Substitutions in a minibinder against Mini-ribonuclease 3

The target is Mini-ribonuclease 3 from an Oscillospiraceae bacterium, possibly just one domain of it: MAETNQYNSLSLAFLGDAVYSLMVRERLIKDSGLSAGRLHKMSVESVNAAAQSEAMHRILPLLTEEENDVFRRARNSHPHHVPKNQETGDYHYATALEALFGYLYLEKKYDRLNELFEVIYSQR

The starting design is a minibinder of 69 residues: MSPRQRRLERRLQSLLEQWETVKWAVKDGDDGPPKVAELARLVAQPEEVMPILAVERERVARREAAAAQ

Computed backbone of the complex, before any changes:
């Protein structure tokens, strides 16, 4: 049994915040042949709550049962905190994305992380 | 779970809830110097608590395993 399933969801999000930011930065370096406007859009708009909530929604249909359990625990595990100009669900889903990425990183599932990240960034 | 472990778990939960709130506020544009300084503290404080809690968790797990023998 993976011990990371017993970790606090916000602890996983704490780690996953760094993991997700790292993967965004890695992509920006690799995609340096893109136009400056596209690179800027990717960097500025990729890590806010709305963008991460959208990313989480995009990968939901792809999750394994184990990954879904991590997502649901994270989505449901903390009080609602809503800045005035954001939807309540954006923060829960955004944080759940980070918890999922933190979980997969602790489980050393790096190929799975890359697979999910490619879905997020391969655009429609 | 020991009473000490329970206190540390609650402290970590509280710090991480504060971290999440302030992190999203900063990422949404509330990024003046006082808020950024607050975020820096809220990154450092969980990092201080996590190793202390890890030691306590291991101590409690060993004690419980020994009692089950």
């Amino acid at each position: 049994m993976a011990e990371t399933n017993q970790y606090n969801s916000l602890s996983l999000a704490f780690l996953g915040d760094a993991v997700y930011s790292l993967m965004v930065r890695e992509r920006l370096i690799k995609d340096s042949g893109l136009s400056a406007g596209r690179l800027h859009k990717m960097s500025v708009e990729s890590v806010n709550a709305a963008a991460q909530s959208e990313a989480m929604h995009r990968i939901l249909p792809l999750l394994t049962e184990e990954e879904n359990d991590v997502f649901r625990r994270a989505r449901n595990s903390h009080p609602h905190h809503v800045p005035k100009n954001q939807e309540t669900g954006d923060y829960h889903y955004a944080t759940a994305l980070e918890a999922l990425f933190g979980y997969l990183y602790l489980e050393k599932k790096y190929d799975r992380l890359n697979e999910l990240f490619e879905v997020i960034y391969s655009q429609r | 779970m020991s009473p000490r472990q329970r206190r540390l778990e609650r402290r970590l939960q509280s710090l991480l809830e504060q971290w999440e709130t302030v992190k999203w506020a900063v990422k949404d544009g509330d990024d003046g110097p006082p808020k950024v300084a607050e975020l820096a503290r809220l990154v450092a404080q969980p990092e201080e608590v996590m190793p202390i809690l890890a030691v306590e968790r291991e101590r409690v797990a060993r004690r419980e395993a020994a009692a089950a023998q």

The target site is mostly helical. It includes nonpolar Leu10 and Phe14, acidic Asp17 and Glu98, and a surface around Ala49, Tyr91, Ala94 and Thr95, with loops contributing Asn8, Val47 and Pro79. The binder's first helix makes most of the contacts, while its second meets target Phe14.

All structures and binding effects described here are computed rather than measured. Each variant is made from, and compared with, the best design so far, called the template. Substitutions are always in the binder.

Lys23, in the binder's first helix, forms salt bridges with target Asp17 and Glu98. What does Lys23Asp do?

Result: The variant is a poorer predicted binder. Asp23 puts a negative charge near both acidic residues, probably turning attraction into repulsion. Binder Trp24 also loses contact with target Asn48, although binder Glu17 now reaches target His80.

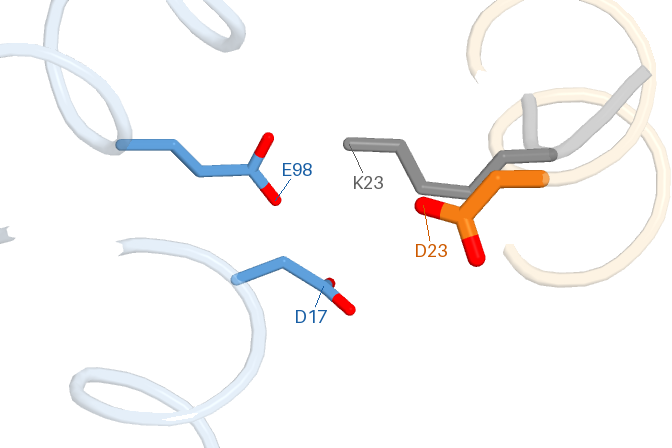
Lys23Asp, with the old side chain in gray, the new one in orange, and target Asp17 and Glu98 in blue. Each close-up shows one of several predicted models, with close polar atoms joined by dashes; the description keeps to bonds found in a majority of the models.

Binder Trp24, in the first helix, lies against target Asn48, Ala49, Gln52, Tyr91, Ala94 and Glu98 and hydrogen-bonds to Thr95. How does Trp24Tyr fare?

Result: It scores far below the template, and no reliable binding arrangement emerges. Tyrosine's smaller ring probably cannot reproduce both the broad surface and the hydrogen bond of tryptophan.

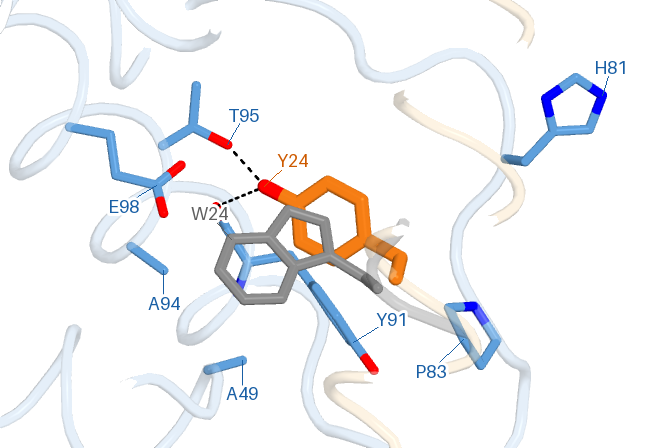
Trp24Tyr among target residues including Ala49, Tyr91, Ala94 and Thr95.

Arg57, in the binder's second helix, has no consistent contact with the target. What follows from Arg57Val?

Result: The substitution is predicted to be very harmful, leaving the binder's placement uncertain. Interface contacts do not explain this. Valine favors helices less than arginine does and may unsettle the binder's own fold.

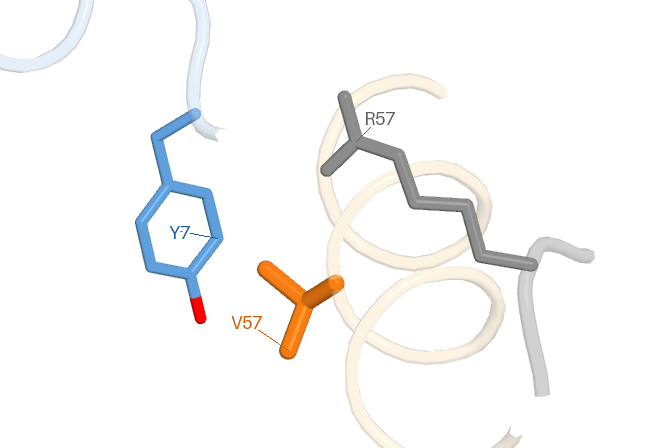
Arg57Val laid onto the template's pose, with target Tyr7.

What about Arg57Lys at that same position outside the interface?

Result: This is predicted to be harmless but brings no gain, so the template stays. Lys57 likewise makes no lasting target contact. A long, positive, helix-friendly side chain may preserve something within the binder that valine cannot.

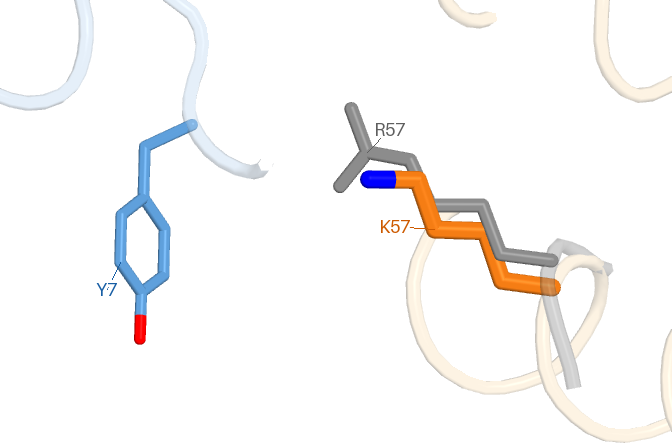
Arg57Lys, shown with target Tyr7.

Binder Lys23 pairs with target Asp17 and Glu98. What is the effect of Lys23Glu?

Result: The variant is expected to be a much weaker binder and cannot be placed on the target with confidence. As with aspartate, lost salt bridges and repulsion between acids are the likely causes.

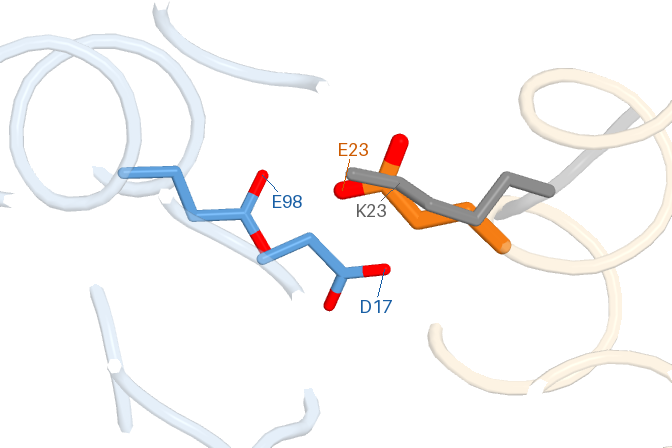
Lys23Glu beside target Asp17 and Glu98.

Binder Glu20, in the first helix, touches target Leu10, His78 and Thr95, hydrogen-bonding to the histidine and threonine. What happens with Glu20Pro?

Result: The modelled interaction gets much weaker, with no dependable bound structure. Proline lacks the backbone hydrogen needed for helical hydrogen bonding, so it probably distorts the main binding helix.

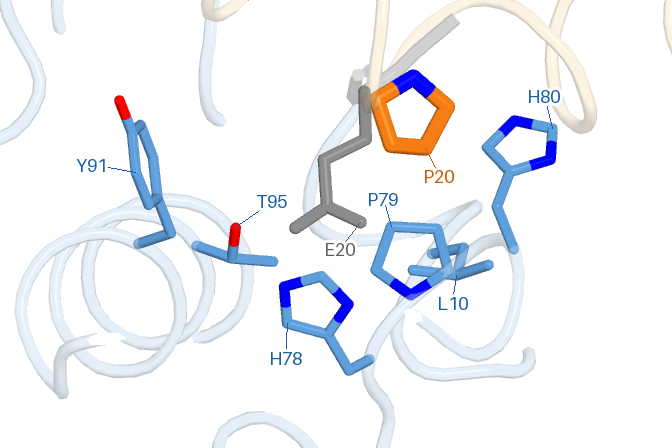
Glu20Pro with target residues including Leu10, His78, Pro79 and Thr95.

Lys23Phe puts an aromatic ring where the binder forms salt bridges to target Asp17 and Glu98. How does it compare?

Result: It is a far poorer predicted binder, and its position on the target is unresolved. A nonpolar ring presumably offers the acidic pair nothing to replace the positive charge.

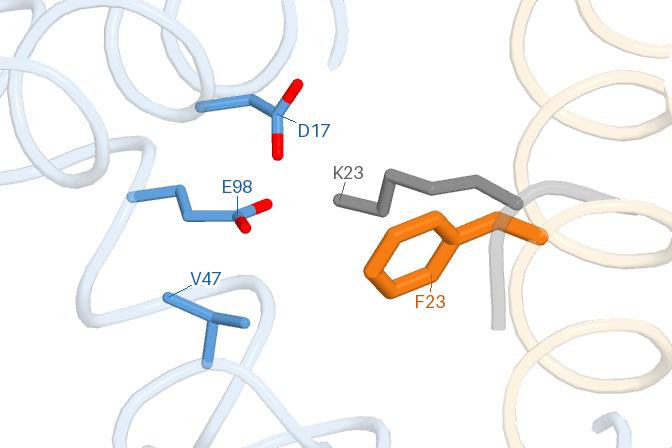
Lys23Phe laid onto the template's pose, with target Asp17, Val47 and Glu98.

Binder Lys27, a helical turn beyond Lys23, forms a salt bridge with target Asp17 and rests against Val47. What does Lys27Arg change?

Result: The variant scores about level with the template and is not kept. Arg27 retains those contacts, hydrogen-bonds to the backbone of target Val47 and touches Asn48, while binder Glu17 loses contact with target Leu10. Keeping the charge seems to matter more than adding contacts.

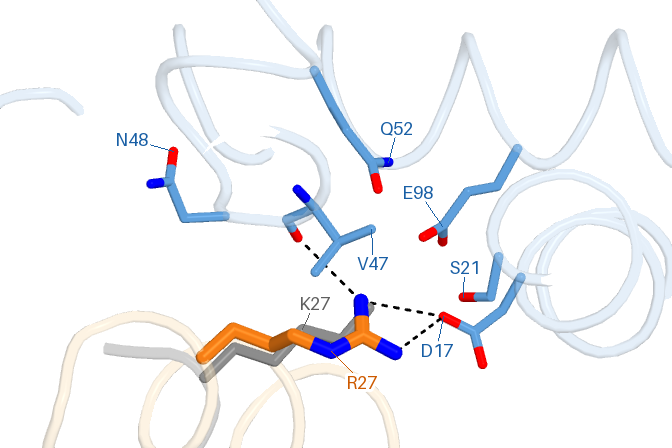
Lys27Arg with target residues including Asp17, Val47 and Asn48.

Leu12, in the binder's first helix, only grazes target Ser11. How does Leu12Tyr perform?

Result: A much weaker binder is expected. Tyr12 gains a hydrogen bond to target Ser11, but binder Pro46, Glu47 and Met50 all lose contact with target Phe14. The bulky ring may push the second helix out of position.

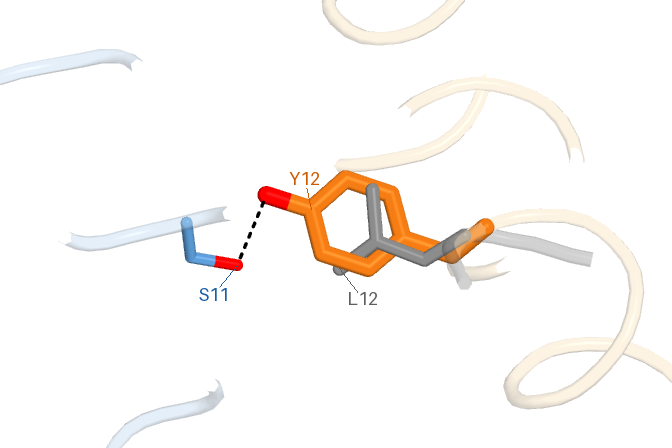
Leu12Tyr beside target Ser11.

Binder Glu20 contacts target Leu10 and hydrogen-bonds to His78 and Thr95. What comes of Glu20Val?

Result: The substitution is predicted to be helpful, and this variant becomes the template. Val20 gives up the hydrogen bonds and sits against target His78, Pro79 and Thr95. A compact nonpolar group may suit this spot because it avoids the cost of partly burying a charge while, unlike proline, preserving the helix's backbone bonding.

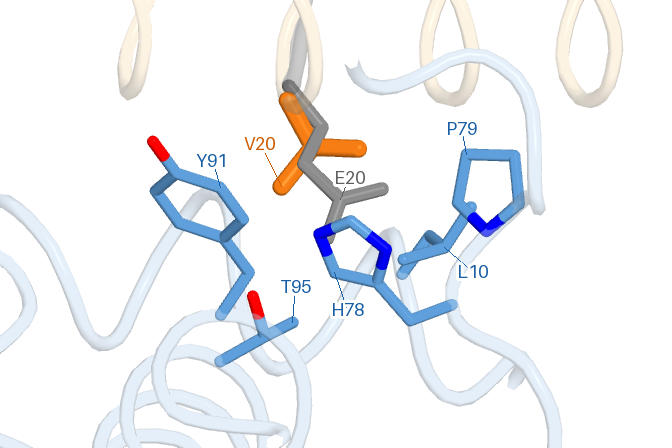
Glu20Val with target Leu10, His78, Pro79, Tyr91 and Thr95.

In the template, now carrying Val20, Leu42 of the second helix makes only marginal contact with target Phe14. What does Leu42Thr do?

Result: The variant scores far below the template and has no trustworthy bound arrangement. So slight a contact hardly explains the loss. The smaller, polar, beta-branched threonine may weaken the helix or its packing within the binder.

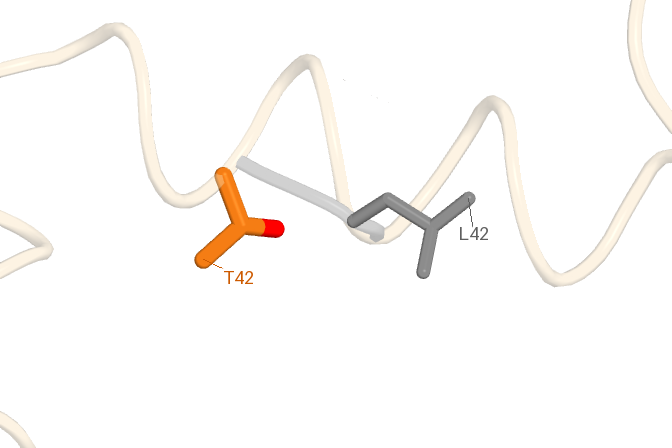
Leu42Thr laid onto the template's pose, with no target residue near enough to draw.

Binder Leu12 brushes target Ser11. How does Leu12Ile, which changes shape but not size, fare?

Result: The modelled interaction gets weaker. Ile12 touches target Ser11 just as lightly, so the contacts give no explanation. Together with the tyrosine variant, this suggests that leucine's shape matters for the binder's own packing.

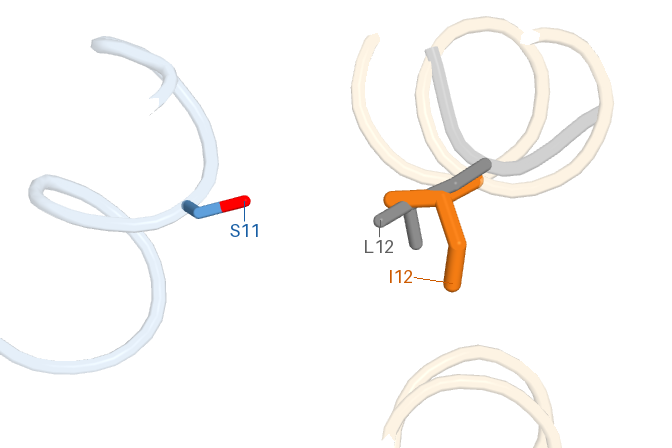
Leu12Ile beside target Ser11.

Met50, in the binder's second helix, lies against target Phe14. What is the effect of Met50Arg?

Result: Predicted binding is essentially unchanged, and the template keeps methionine. Arg50 trades the ring contact for a hydrogen bond to target Ser11, and binder Pro46 also leaves target Phe14. The new bond may offset the lost packing.

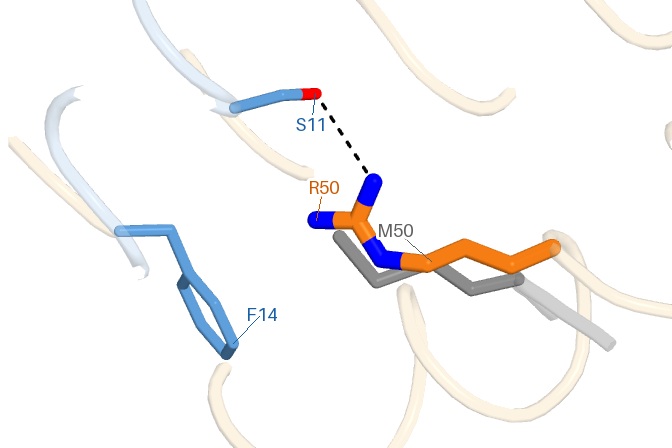
Met50Arg with target Ser11 and Phe14.

And what if that same binder methionine, resting on target Phe14, undergoes Met50Thr?

Result: This variant is a poorer predicted binder. Thr50 has no consistent target contact. It is probably too short to reach either target Phe14, as methionine does, or Ser11, as arginine does.

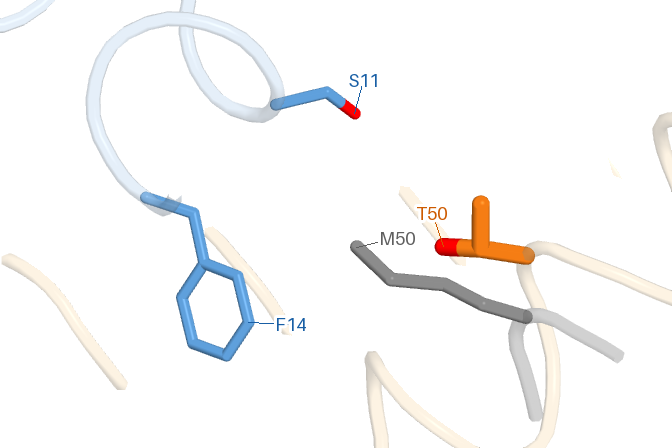
Met50Thr with target Ser11 and Phe14.

The template's Trp24 spans target Asn48, Ala49, Tyr91, Ala94 and Glu98 and hydrogen-bonds to Thr95. What happens with Trp24His?

Result: The substitution is predicted to be very harmful. His24 keeps the bond to target Thr95, but its packing shrinks to Tyr91 and Ala94. As tyrosine also fares badly, the breadth of tryptophan's fused rings appears important, and the hydrogen bond alone insufficient.

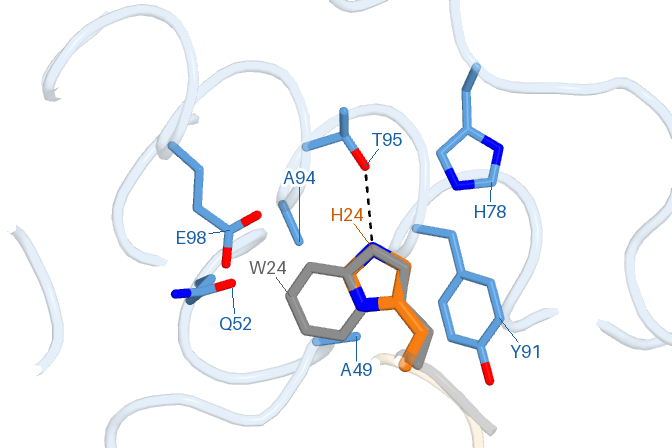
Trp24His among target residues including Ala49, Tyr91, Ala94 and Thr95.

Gln13, in the binder's first helix, hydrogen-bonds to target Asn8. How does Gln13Val compare?

Result: It scores below the template. Val13 only skims target Asn8, and binder Glu17 loses target Pro79, although binder Val20 gains contact with target Leu10. The likely cost is the hydrogen bond, which valine's side chain cannot make.

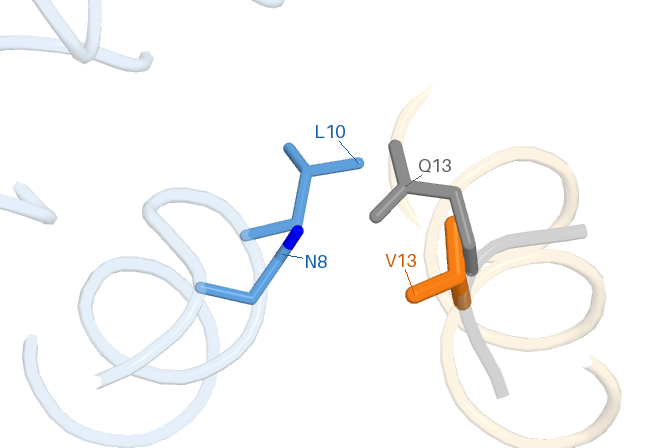
Gln13Val with target Asn8 and Leu10.

Lys23Gly removes the binder side chain that pairs with target Asp17 and Glu98. What follows?

Result: The modelled interaction gets much weaker. Gly23 makes no lasting target contact, and new contacts from binder Trp24 to target Gln52 and from binder Asp28 to the backbone of target Ala49 do not compensate. Every replacement tried here removes the positive charge, which points to the salt bridges as the shared loss. Glycine may also loosen the helix.

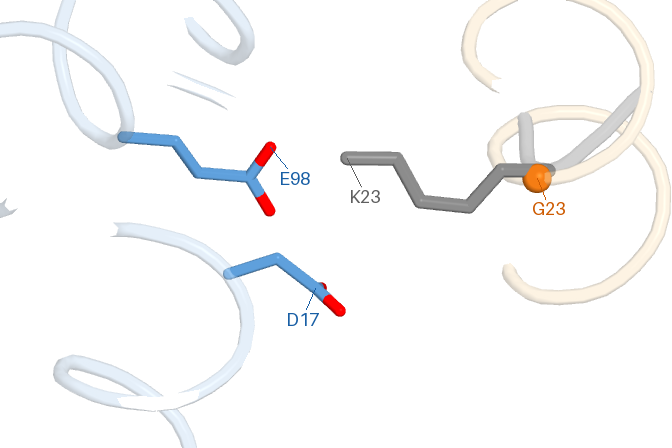
Lys23Gly beside target Asp17 and Glu98.

The template's Lys27 forms a salt bridge with target Asp17, touches Val47 and hydrogen-bonds to that valine's backbone. What does Lys27Glu do?

Result: The variant is expected to be a weaker binder. Glu27 loses these contacts and brings a like charge close to target Asp17. Since arginine is tolerated, positive charge seems to be what this position needs.

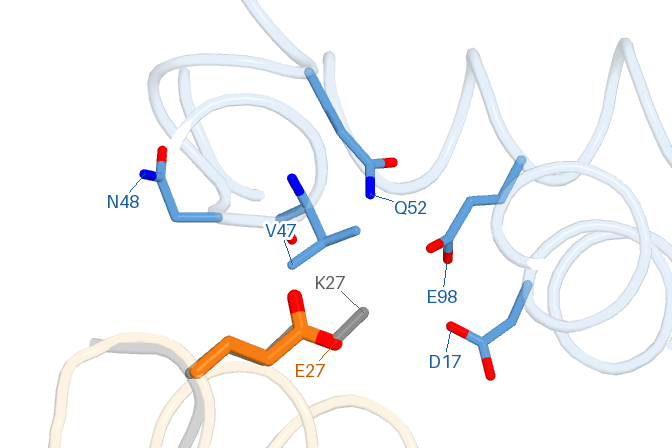
Lys27Glu with target residues including Asp17, Val47 and Glu98.

Glu47, in the binder's second helix, rests against target Phe14. What is the effect of Glu47Gln?

Result: The variant is a better predicted binder and becomes the template. Gln47 still rests against target Phe14, and binder Asp28 gains a hydrogen bond to target Gln86. A neutral amide may sit beside the nonpolar ring more easily than a charge does, though the contacts do not show how the distant bond arises.

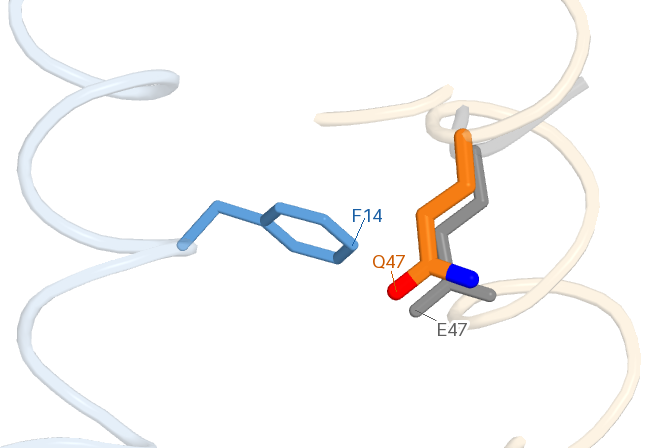
Glu47Gln beside target Phe14.

The best design overall carries Glu20Val/Glu47Gln. It scores far above the starting design, and its interface is predicted with confidence. Its sequence is: MSPRQRRLERRLQSLLEQWVTVKWAVKDGDDGPPKVAELARLVAQPQEVMPILAVERERVARREAAAAQ

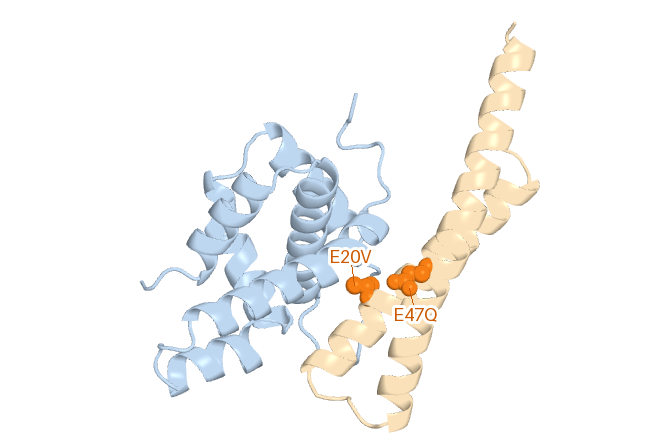
The whole final complex, with the target in pale blue, the binder in pale orange and the Glu20Val/Glu47Gln side chains as orange spheres.

The predictions favor a binder whose first helix presents positive charge to target Asp17 and Glu98, through lysine at position 23 and lysine or arginine at 27. They also favor tryptophan at 24, spread over target Ala49, Tyr91 and Ala94 and bonded to Thr95. Binder position 20 does best with compact, nonpolar valine against target Pro79 and Thr95, and position 13 with glutamine, which can hydrogen-bond to target Asn8.

Around target Phe14, the predictions favor neutral glutamine at binder position 47 and a long side chain, methionine or arginine, at 50. Binder Leu16, Trp19 and Pro46 also cover this ring, although no variant tests them.

The changes to avoid in the binder are acids at 23 or 27, loss of the charge at 23, smaller rings at 24, proline within the binding helix and a short side chain at 50. Positions with little or no target contact matter too: the predictions favor keeping leucine at 12 and 42 and arginine or lysine at 57, probably because these support the fold that presents the interface.